Student: The target is a metal-dependent hydrolase from Eubacteriales, or possibly one domain of it: MSVEQITGLVLTHHDHDHMGSAAEIKRINPHLKIYASAVEAPYISAHEKPLRLRQAEEMQEILPPEQQDFGKAFCEMLRRVEPVQVDVFLRDEELMDWCGGCRIIATPGHTPGHISLLMEKESIVITGDAFVLEDGKPAIANPQFTLDIEQATESMEKLLSLKAKAYYCYHGGLLV

The starting antibody Fv is: VH: QVQLQESGPGLVKPSQTLSLTCSFSGFSLSSGISSYGWIRQPSGKGLEWLAYINYDDKTRYNPSLKSRLTISKDTSKNQVSLKITSVTAADTAVYFCARKNIHIFNYWGQGTLVTVSS VL: DIQMTQSTSSLSASVGDRVTITCRASQRISNMLAWYQQKPGKAVKLLIYYASTLRSGVPSRFSGSGSGTDYTLTISSLQQEDFATYFCQQSFRIPWTFGQGTKLEIK

Structure prediction before any mutation:
């Protein structure tokens, strides 16, 4: 499948590694629809300063000397993330006709508008950064940088309560 | 440089409401993604986290005290406030305000003693 | 609630000593642990965050280690200004809880 054949791109949240090449793909294929939650959309489009960038800038205040150059470079990389307009806002519990039925699940905590996807027919969850596997067990993704750990924990428990056949913990955007 | 200063009544009678204010200098409450919280220390005892308020006004409270606590933020005055209703002698403590960066209390005030006594 | 236990409430030491203060969590906290220094009449200072990361401006004689439930603050060569009370704190789950403190006194 070529980039010109892709009709939609789902962004789970605005972190740089999950936005990937979304703006570049949109330039190649202007008819591509960008899907994300309404809560996340202002940060994806840069109508509001990305929360991850604000967090990284504040962390510079306390980084040890050997990490300060990395922290500055990380902030600069975050400033260079190319924004993209969100075309379609996804809601919690919304059922999309993707892949024979895909339910949107709000999984806030890592970021406020984070979403995960349930492929209902296959019983597969695409978690985004709602959780990762640590020694084969679910754990909060990157807890030092999770914006709200209590909320992230509730979201992880919500996903696990689905008792899906498989949980895929990916970084970057999801191509559909 | 970042400075935090608590102010409070010093003495409060039982059953009244305790009101505390934290004033900030060296940064603005309207910038960044920091949270602002309150911690207390009864005499000869450990530290107890009470509450925090986020940059977006979301609040979190210690569940053991939640019904008695209200935290608020006034960005125009660069202040964060805490109210504790229906105080008893058990609320006698040094009260600290602190700025929270990414789940850690990076900056603390010097603390203000509040005594609950008839 | 996650209980944080500092088994030693008071510790006597001399300038130049290597000092170790321990902290145990009642469950795993994913290295979401900080160490603070408290002196009377002064603002509390953050020393270590994320179990082992030294805050900028803190002397390199301070270090943190540990994982899971067991964490340690070490002062490699004690200085006069290090006599204070030291607290650990977990930030993994609300309510955020502190250890009872370890007071470090001059021998």

Tutor: Every structure and binding outcome here is a prediction, with no measurement behind it.

Student: Numbering each chain sequentially and leaving target residues unprefixed, HC I33 in CDR-H1 rests against L51, R54, Q55 and L147, with a backbone hydrogen bond to E58. How does I to T at position 33 look for binding?

Tutor: Unremarkable, with predicted binding about unchanged, so the starting design remains the baseline. Threonine gives up R54 and Q55 but adds a hydrogen bond to E58, which may compensate.

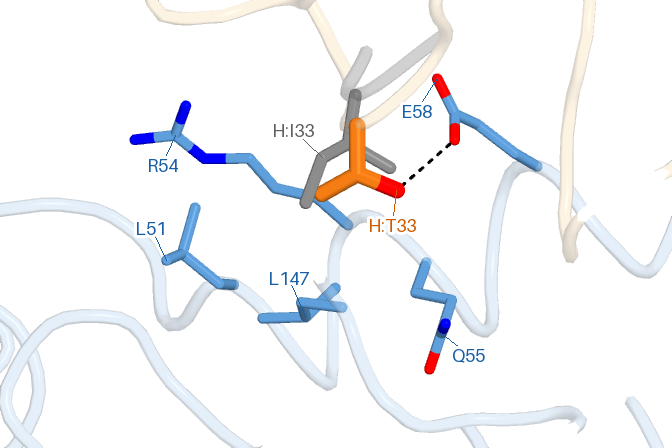
HC I to T at position 33 near L51, E58 and L147, with the old side chain gray, the new orange and target residues blue. These views use one predicted model apiece and draw its polar contacts as dashes; the text follows the consensus of the predictions, so the two can differ.

Student: HC I102 in CDR-H3 touches Q55, M59 and Q144. Might I to S at position 102 be expected to bind more poorly?

Tutor: No; binding should be similar. Serine loses Q144, keeps M59 and hydrogen-bonds to Q55, apparently an even trade.

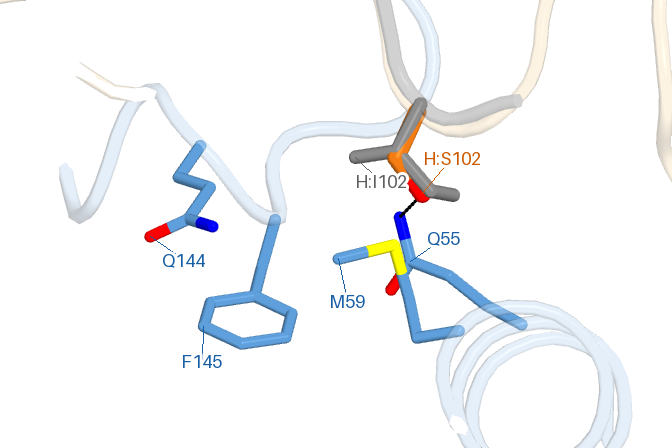
HC I to S at position 102, with Q55, M59 and Q144.

Student: HC R99 forms salt bridges with E58 and E61. True or false: R to E at position 99 would outperform the baseline.

Tutor: False, the two are predicted to roughly tie. The bridges vanish, while LC I94 gains a backbone hydrogen bond to E150. Such bridges may contribute little, since pairing charges means stripping away water.

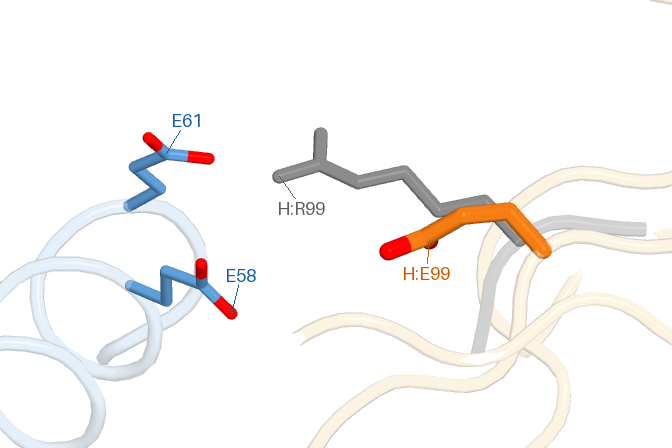
HC R to E at position 99, with E58 and E61.

Student: HC K58 in CDR-H2 makes a salt bridge with D148. Does K to Q at position 58 do anything to binding at all?

Tutor: Not really, it's modelled as neutral. Glutamine only grazes D148, but HC R60 also pairs with that acid, which may suffice.

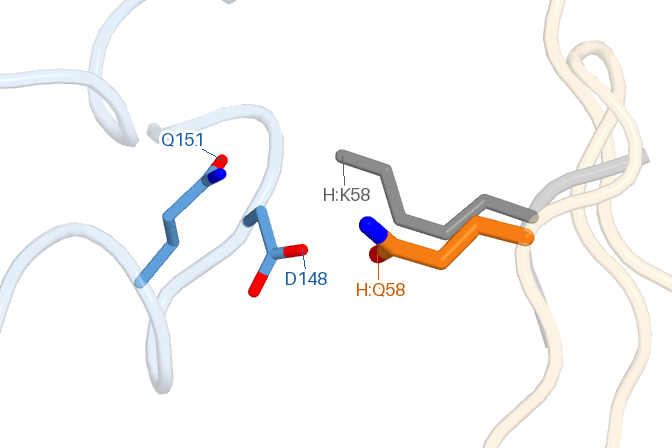
HC K to Q at position 58, with D148 and Q151.

Student: HC Y55 leans on L51, and LC R93 brushes E150, T153 and E157. Quick sanity check on HC Y to F at position 55 with LC R to S at position 93: gain, loss, or wash?

Tutor: A predicted wash. Phenylalanine keeps L51 and serine still brushes E150, suggesting that the tyrosine hydroxyl and arginine charge are dispensable.

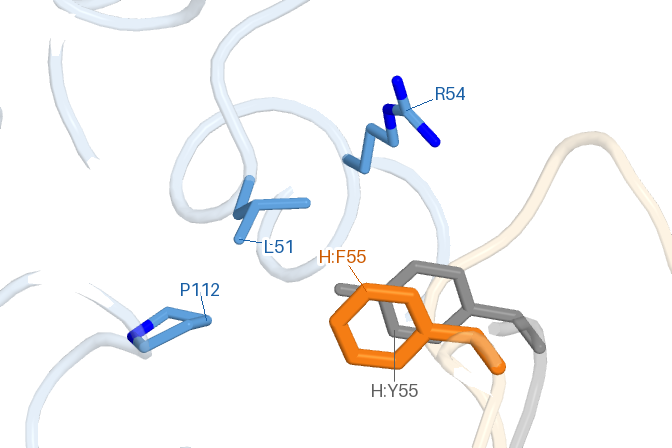
HC Y to F at position 55, with L51 and R54.

Student: LC M32 in CDR-L1 nestles against P143, Q144 and I149. How does M to Y at position 32 look?

Tutor: Poor; predicted binding deteriorates. Tyrosine keeps P143 and I149, but both it and HC H103 lose Q144. A rigid ring may fit less comfortably than flexible methionine.

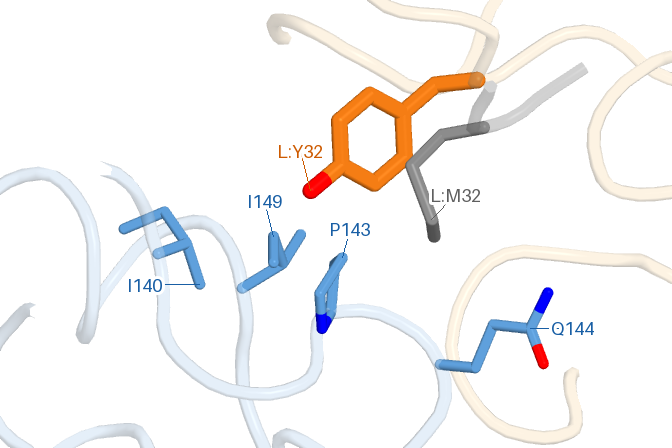
LC M to Y at position 32, with P143, Q144 and I149.

Student: HC H103 touches Q144 and I149, as LC M32 does, and hydrogen-bonds to the T146 backbone. Might HC H to N at position 103 with LC M to F at position 32 bind more poorly?

Tutor: Yes, poorer binding is expected. Asparagine loses the T146 bond, and neither new residue holds Q144. That echoes the tyrosine result, though either mutation could be responsible.

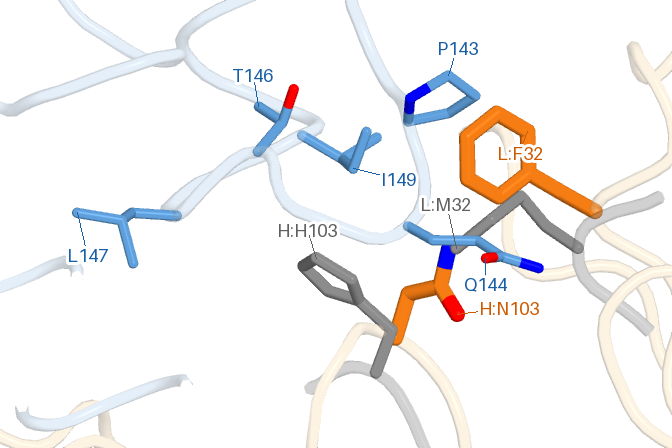
HC H to N at position 103 and LC M to F at position 32, with Q144, T146 and I149.

Student: Back to HC Y55, against L51. True or false: Y to W at position 55 would outperform the baseline.

Tutor: False, they should roughly tie. Tryptophan also meets just L51, so any of these aromatic rings seems adequate.

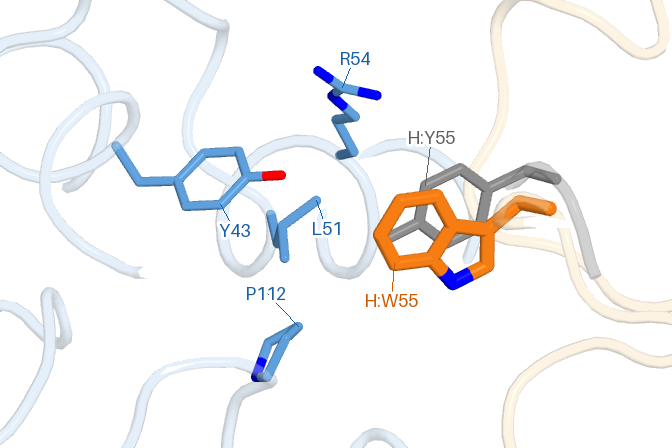
HC Y to W at position 55, with L51 and R54.

Student: HC G32 skims R54 and E58, while LC R55 lies against I62. Does HC G to Y at position 32 with LC R to G at position 55 do anything?

Tutor: Yes, it weakens predicted binding. Tyrosine reaches L51, R54 and E58, but glycine abandons I62. HC I33 and HC Y55 lose L51, and HC K58 loses its salt bridge, suggesting an unfavorable shift in pose.

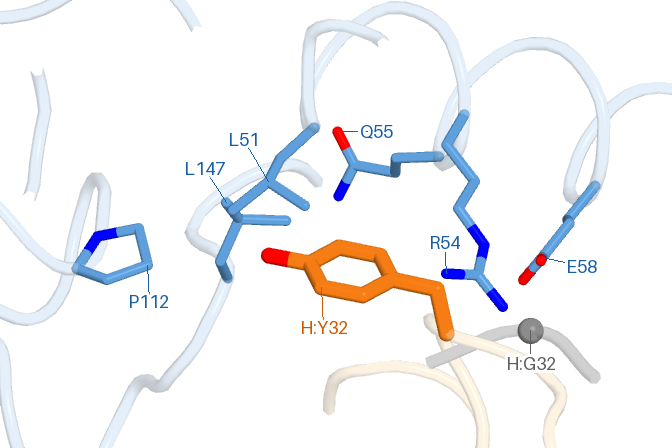
HC G to Y at position 32, with L51, R54 and E58, the old binder overlaid on the new pose.

Student: HC I33 covers L51, R54, Q55 and L147. Quick check on I to M at position 33: gain, loss, or wash?

Tutor: A wash, as computed. Methionine trades Q55 and L147 for packing against E58, so this site seems to tolerate some changes of shape.

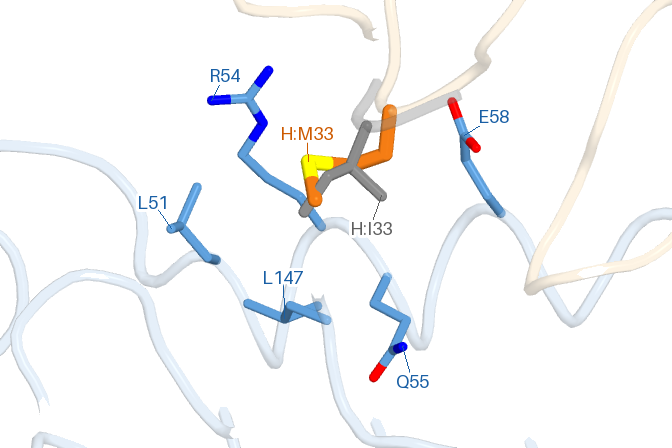
HC I to M at position 33, with L51, R54 and E58.

Student: HC N101 in CDR-H3 hardly reaches E58 and E61. How does N to I at position 101 look?

Tutor: Promising: predicted binding improves, and this becomes the baseline. Isoleucine settles against E58, perhaps using the glutamate's nonpolar stem. New hydrogen bonds from HC Y107 to E61 and LC I94 to E150 may help, although LC M32 loses I149.

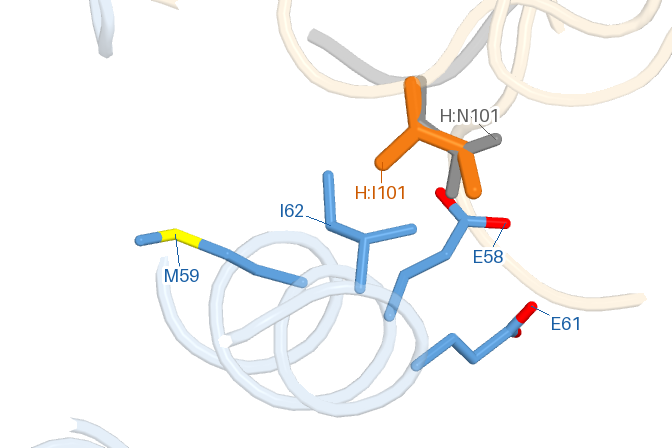
HC N to I at position 101, with E58 and E61.

Student: HC G32 now skims only E58, and LC R55 still meets I62. Might HC G to Y at position 32 with LC R to Y at position 55 bind more poorly?

Tutor: Yes, poorer binding is expected. The HC tyrosine reaches R54 and the LC tyrosine keeps I62, yet HC Y55 again loses L51. Bulk at HC position 32 is a suspect, but this round doesn't isolate it.

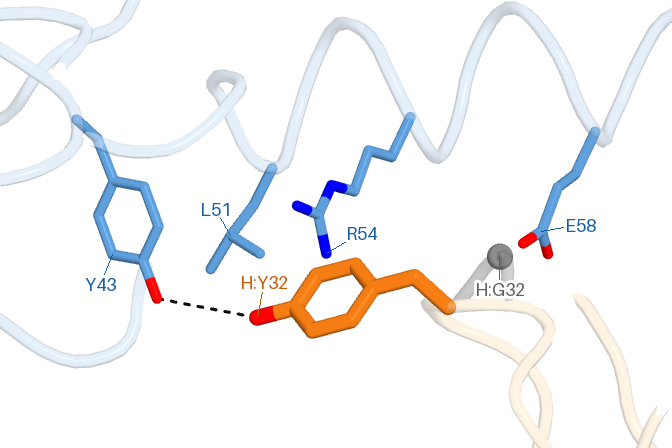
HC G to Y at position 32, with L51, R54 and E58.

Student: In this baseline, HC I33 contacts R54, Q55 and E58, while HC K58 bonds with D148 and Q151. True or false: HC I to L at position 33 with HC K to N at position 58 would outperform it.

Tutor: False, it's predicted to underperform. Leucine gains L51 as HC Y55 loses it, and asparagine holds neither of lysine's partners. Both positions tolerate other single mutations, so the cause is unclear.

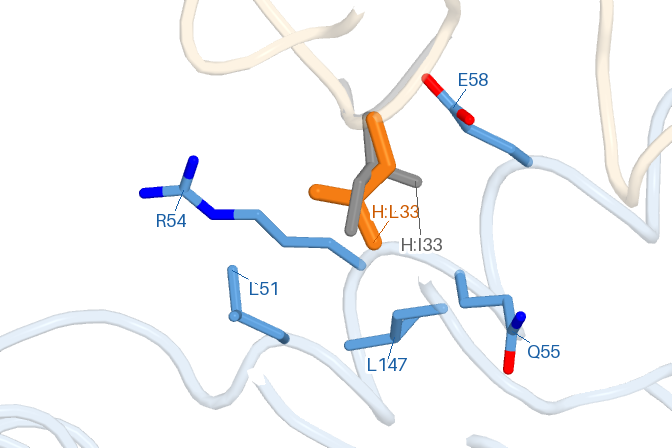
HC I to L at position 33, with L51, R54 and Q55.

Student: LC L54 grazes P64, and LC F92 in CDR-L3 grazes P143, I149 and E150. Does L to V at position 54 with F to W at position 92 do anything?

Tutor: Yes, it strengthens predicted binding, and both join the baseline. Valine stays peripheral, while tryptophan lies against I140 and P143, nonpolar partners that plausibly suit its larger ring. LC Y49 also gains a hydrogen bond to the I62 backbone. Neither mutation can be credited alone.

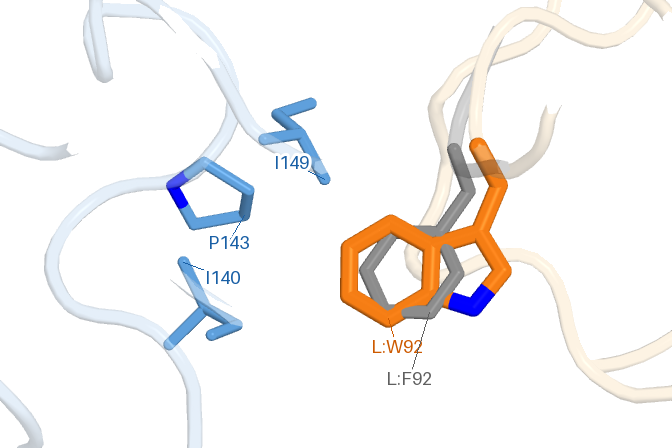
LC F to W at position 92, with I140, P143 and I149.

Student: HC G32 lightly contacts R54 and E58. Quick check on G to K at position 32: gain, loss, or wash?

Tutor: A predicted loss. Lysine meets E58 and forms a salt bridge with E61, but HC I33 loses L147, HC I102 loses F145, and LC Y49 loses its I62 hydrogen bond. Accommodating a side chain here may unsettle the wider interface.

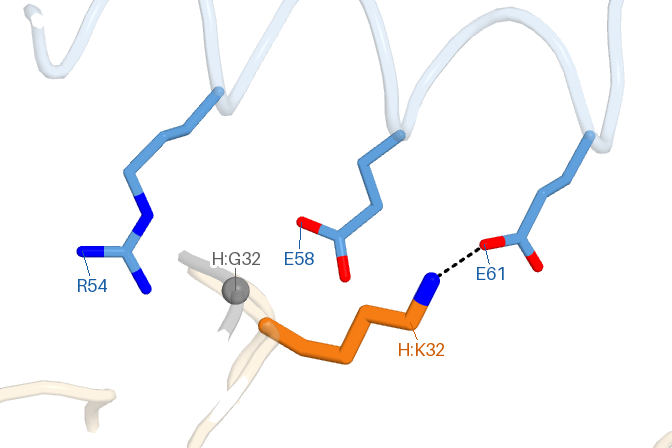
HC G to K at position 32, with R54, E58 and E61.

Student: With HC G32 still beside R54 and E58, and HC N106 against I62, how does G to R at position 32 with N to L at position 106 look?

Tutor: Poor; modelled binding deteriorates. Leucine keeps I62, arginine finds no lasting partner, and HC I33 loses L51, Q55 and its E58 bond. CDR-H1 may be displaced, though either mutation could contribute.

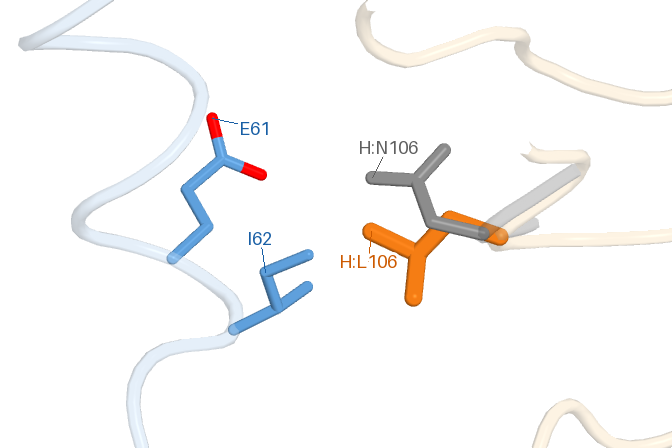
HC N to L at position 106, with E61 and I62.

Student: HC I33 contacts L51, R54, Q55, E58 and L147; HC H103 contacts Q144, T146 and I149. Might I to R at position 33 with H to M at position 103 bind more poorly?

Tutor: Yes, far poorer binding is expected. Arginine makes only a backbone hydrogen bond to R54, and HC S34 loses its E58 bonds. Methionine touches D148 and I149 but lacks the T146 bond. Disrupting both patches together probably explains the large drop.

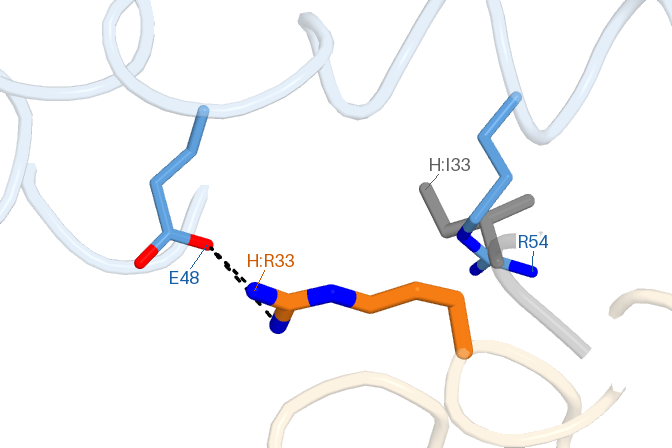
HC I to R at position 33, with E48 and R54, the old binder overlaid on the new pose.

Student: Which design comes out best?

Tutor: The one carrying HC N to I at position 101, LC L to V at position 54 and LC F to W at position 92. It is predicted to bind better than the start, with moderate confidence in its interface: VH: QVQLQESGPGLVKPSQTLSLTCSFSGFSLSSGISSYGWIRQPSGKGLEWLAYINYDDKTRYNPSLKSRLTISKDTSKNQVSLKITSVTAADTAVYFCARKIIHIFNYWGQGTLVTVSS VL: DIQMTQSTSSLSASVGDRVTITCRASQRISNMLAWYQQKPGKAVKLLIYYASTVRSGVPSRFSGSGSGTDYTLTISSLQQEDFATYFCQQSWRIPWTFGQGTKLEIK

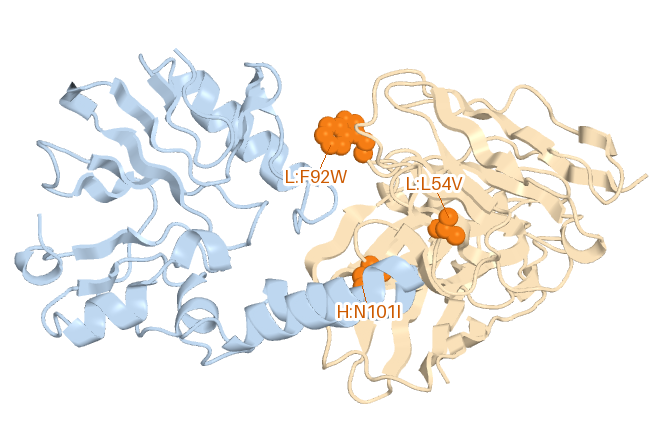
The final complex, with the target pale blue, the binder pale orange and the mutated side chains as orange spheres.

Student: What does this target want from a binder?

Tutor: The predictions favor added nonpolar packing around preserved hydrogen bonds. Along the helix bearing L51 and E58, that means isoleucine at HC 101, an uncharged residue such as isoleucine at HC 33, and an aromatic at HC 55, with HC S34 bonding to E58. Across I140 to I149, they favor histidine at HC 103, flexible methionine at LC 32, and tryptophan at LC 92 together with valine at LC 54, although HC 103 and LC 92 are only ever changed alongside other positions.

The salt bridges from HC R99 and HC K58 each appear dispensable. The predictions argue against replacing HC G32, putting a ring at LC 32, and above all combining arginine at HC 33 with methionine at HC 103.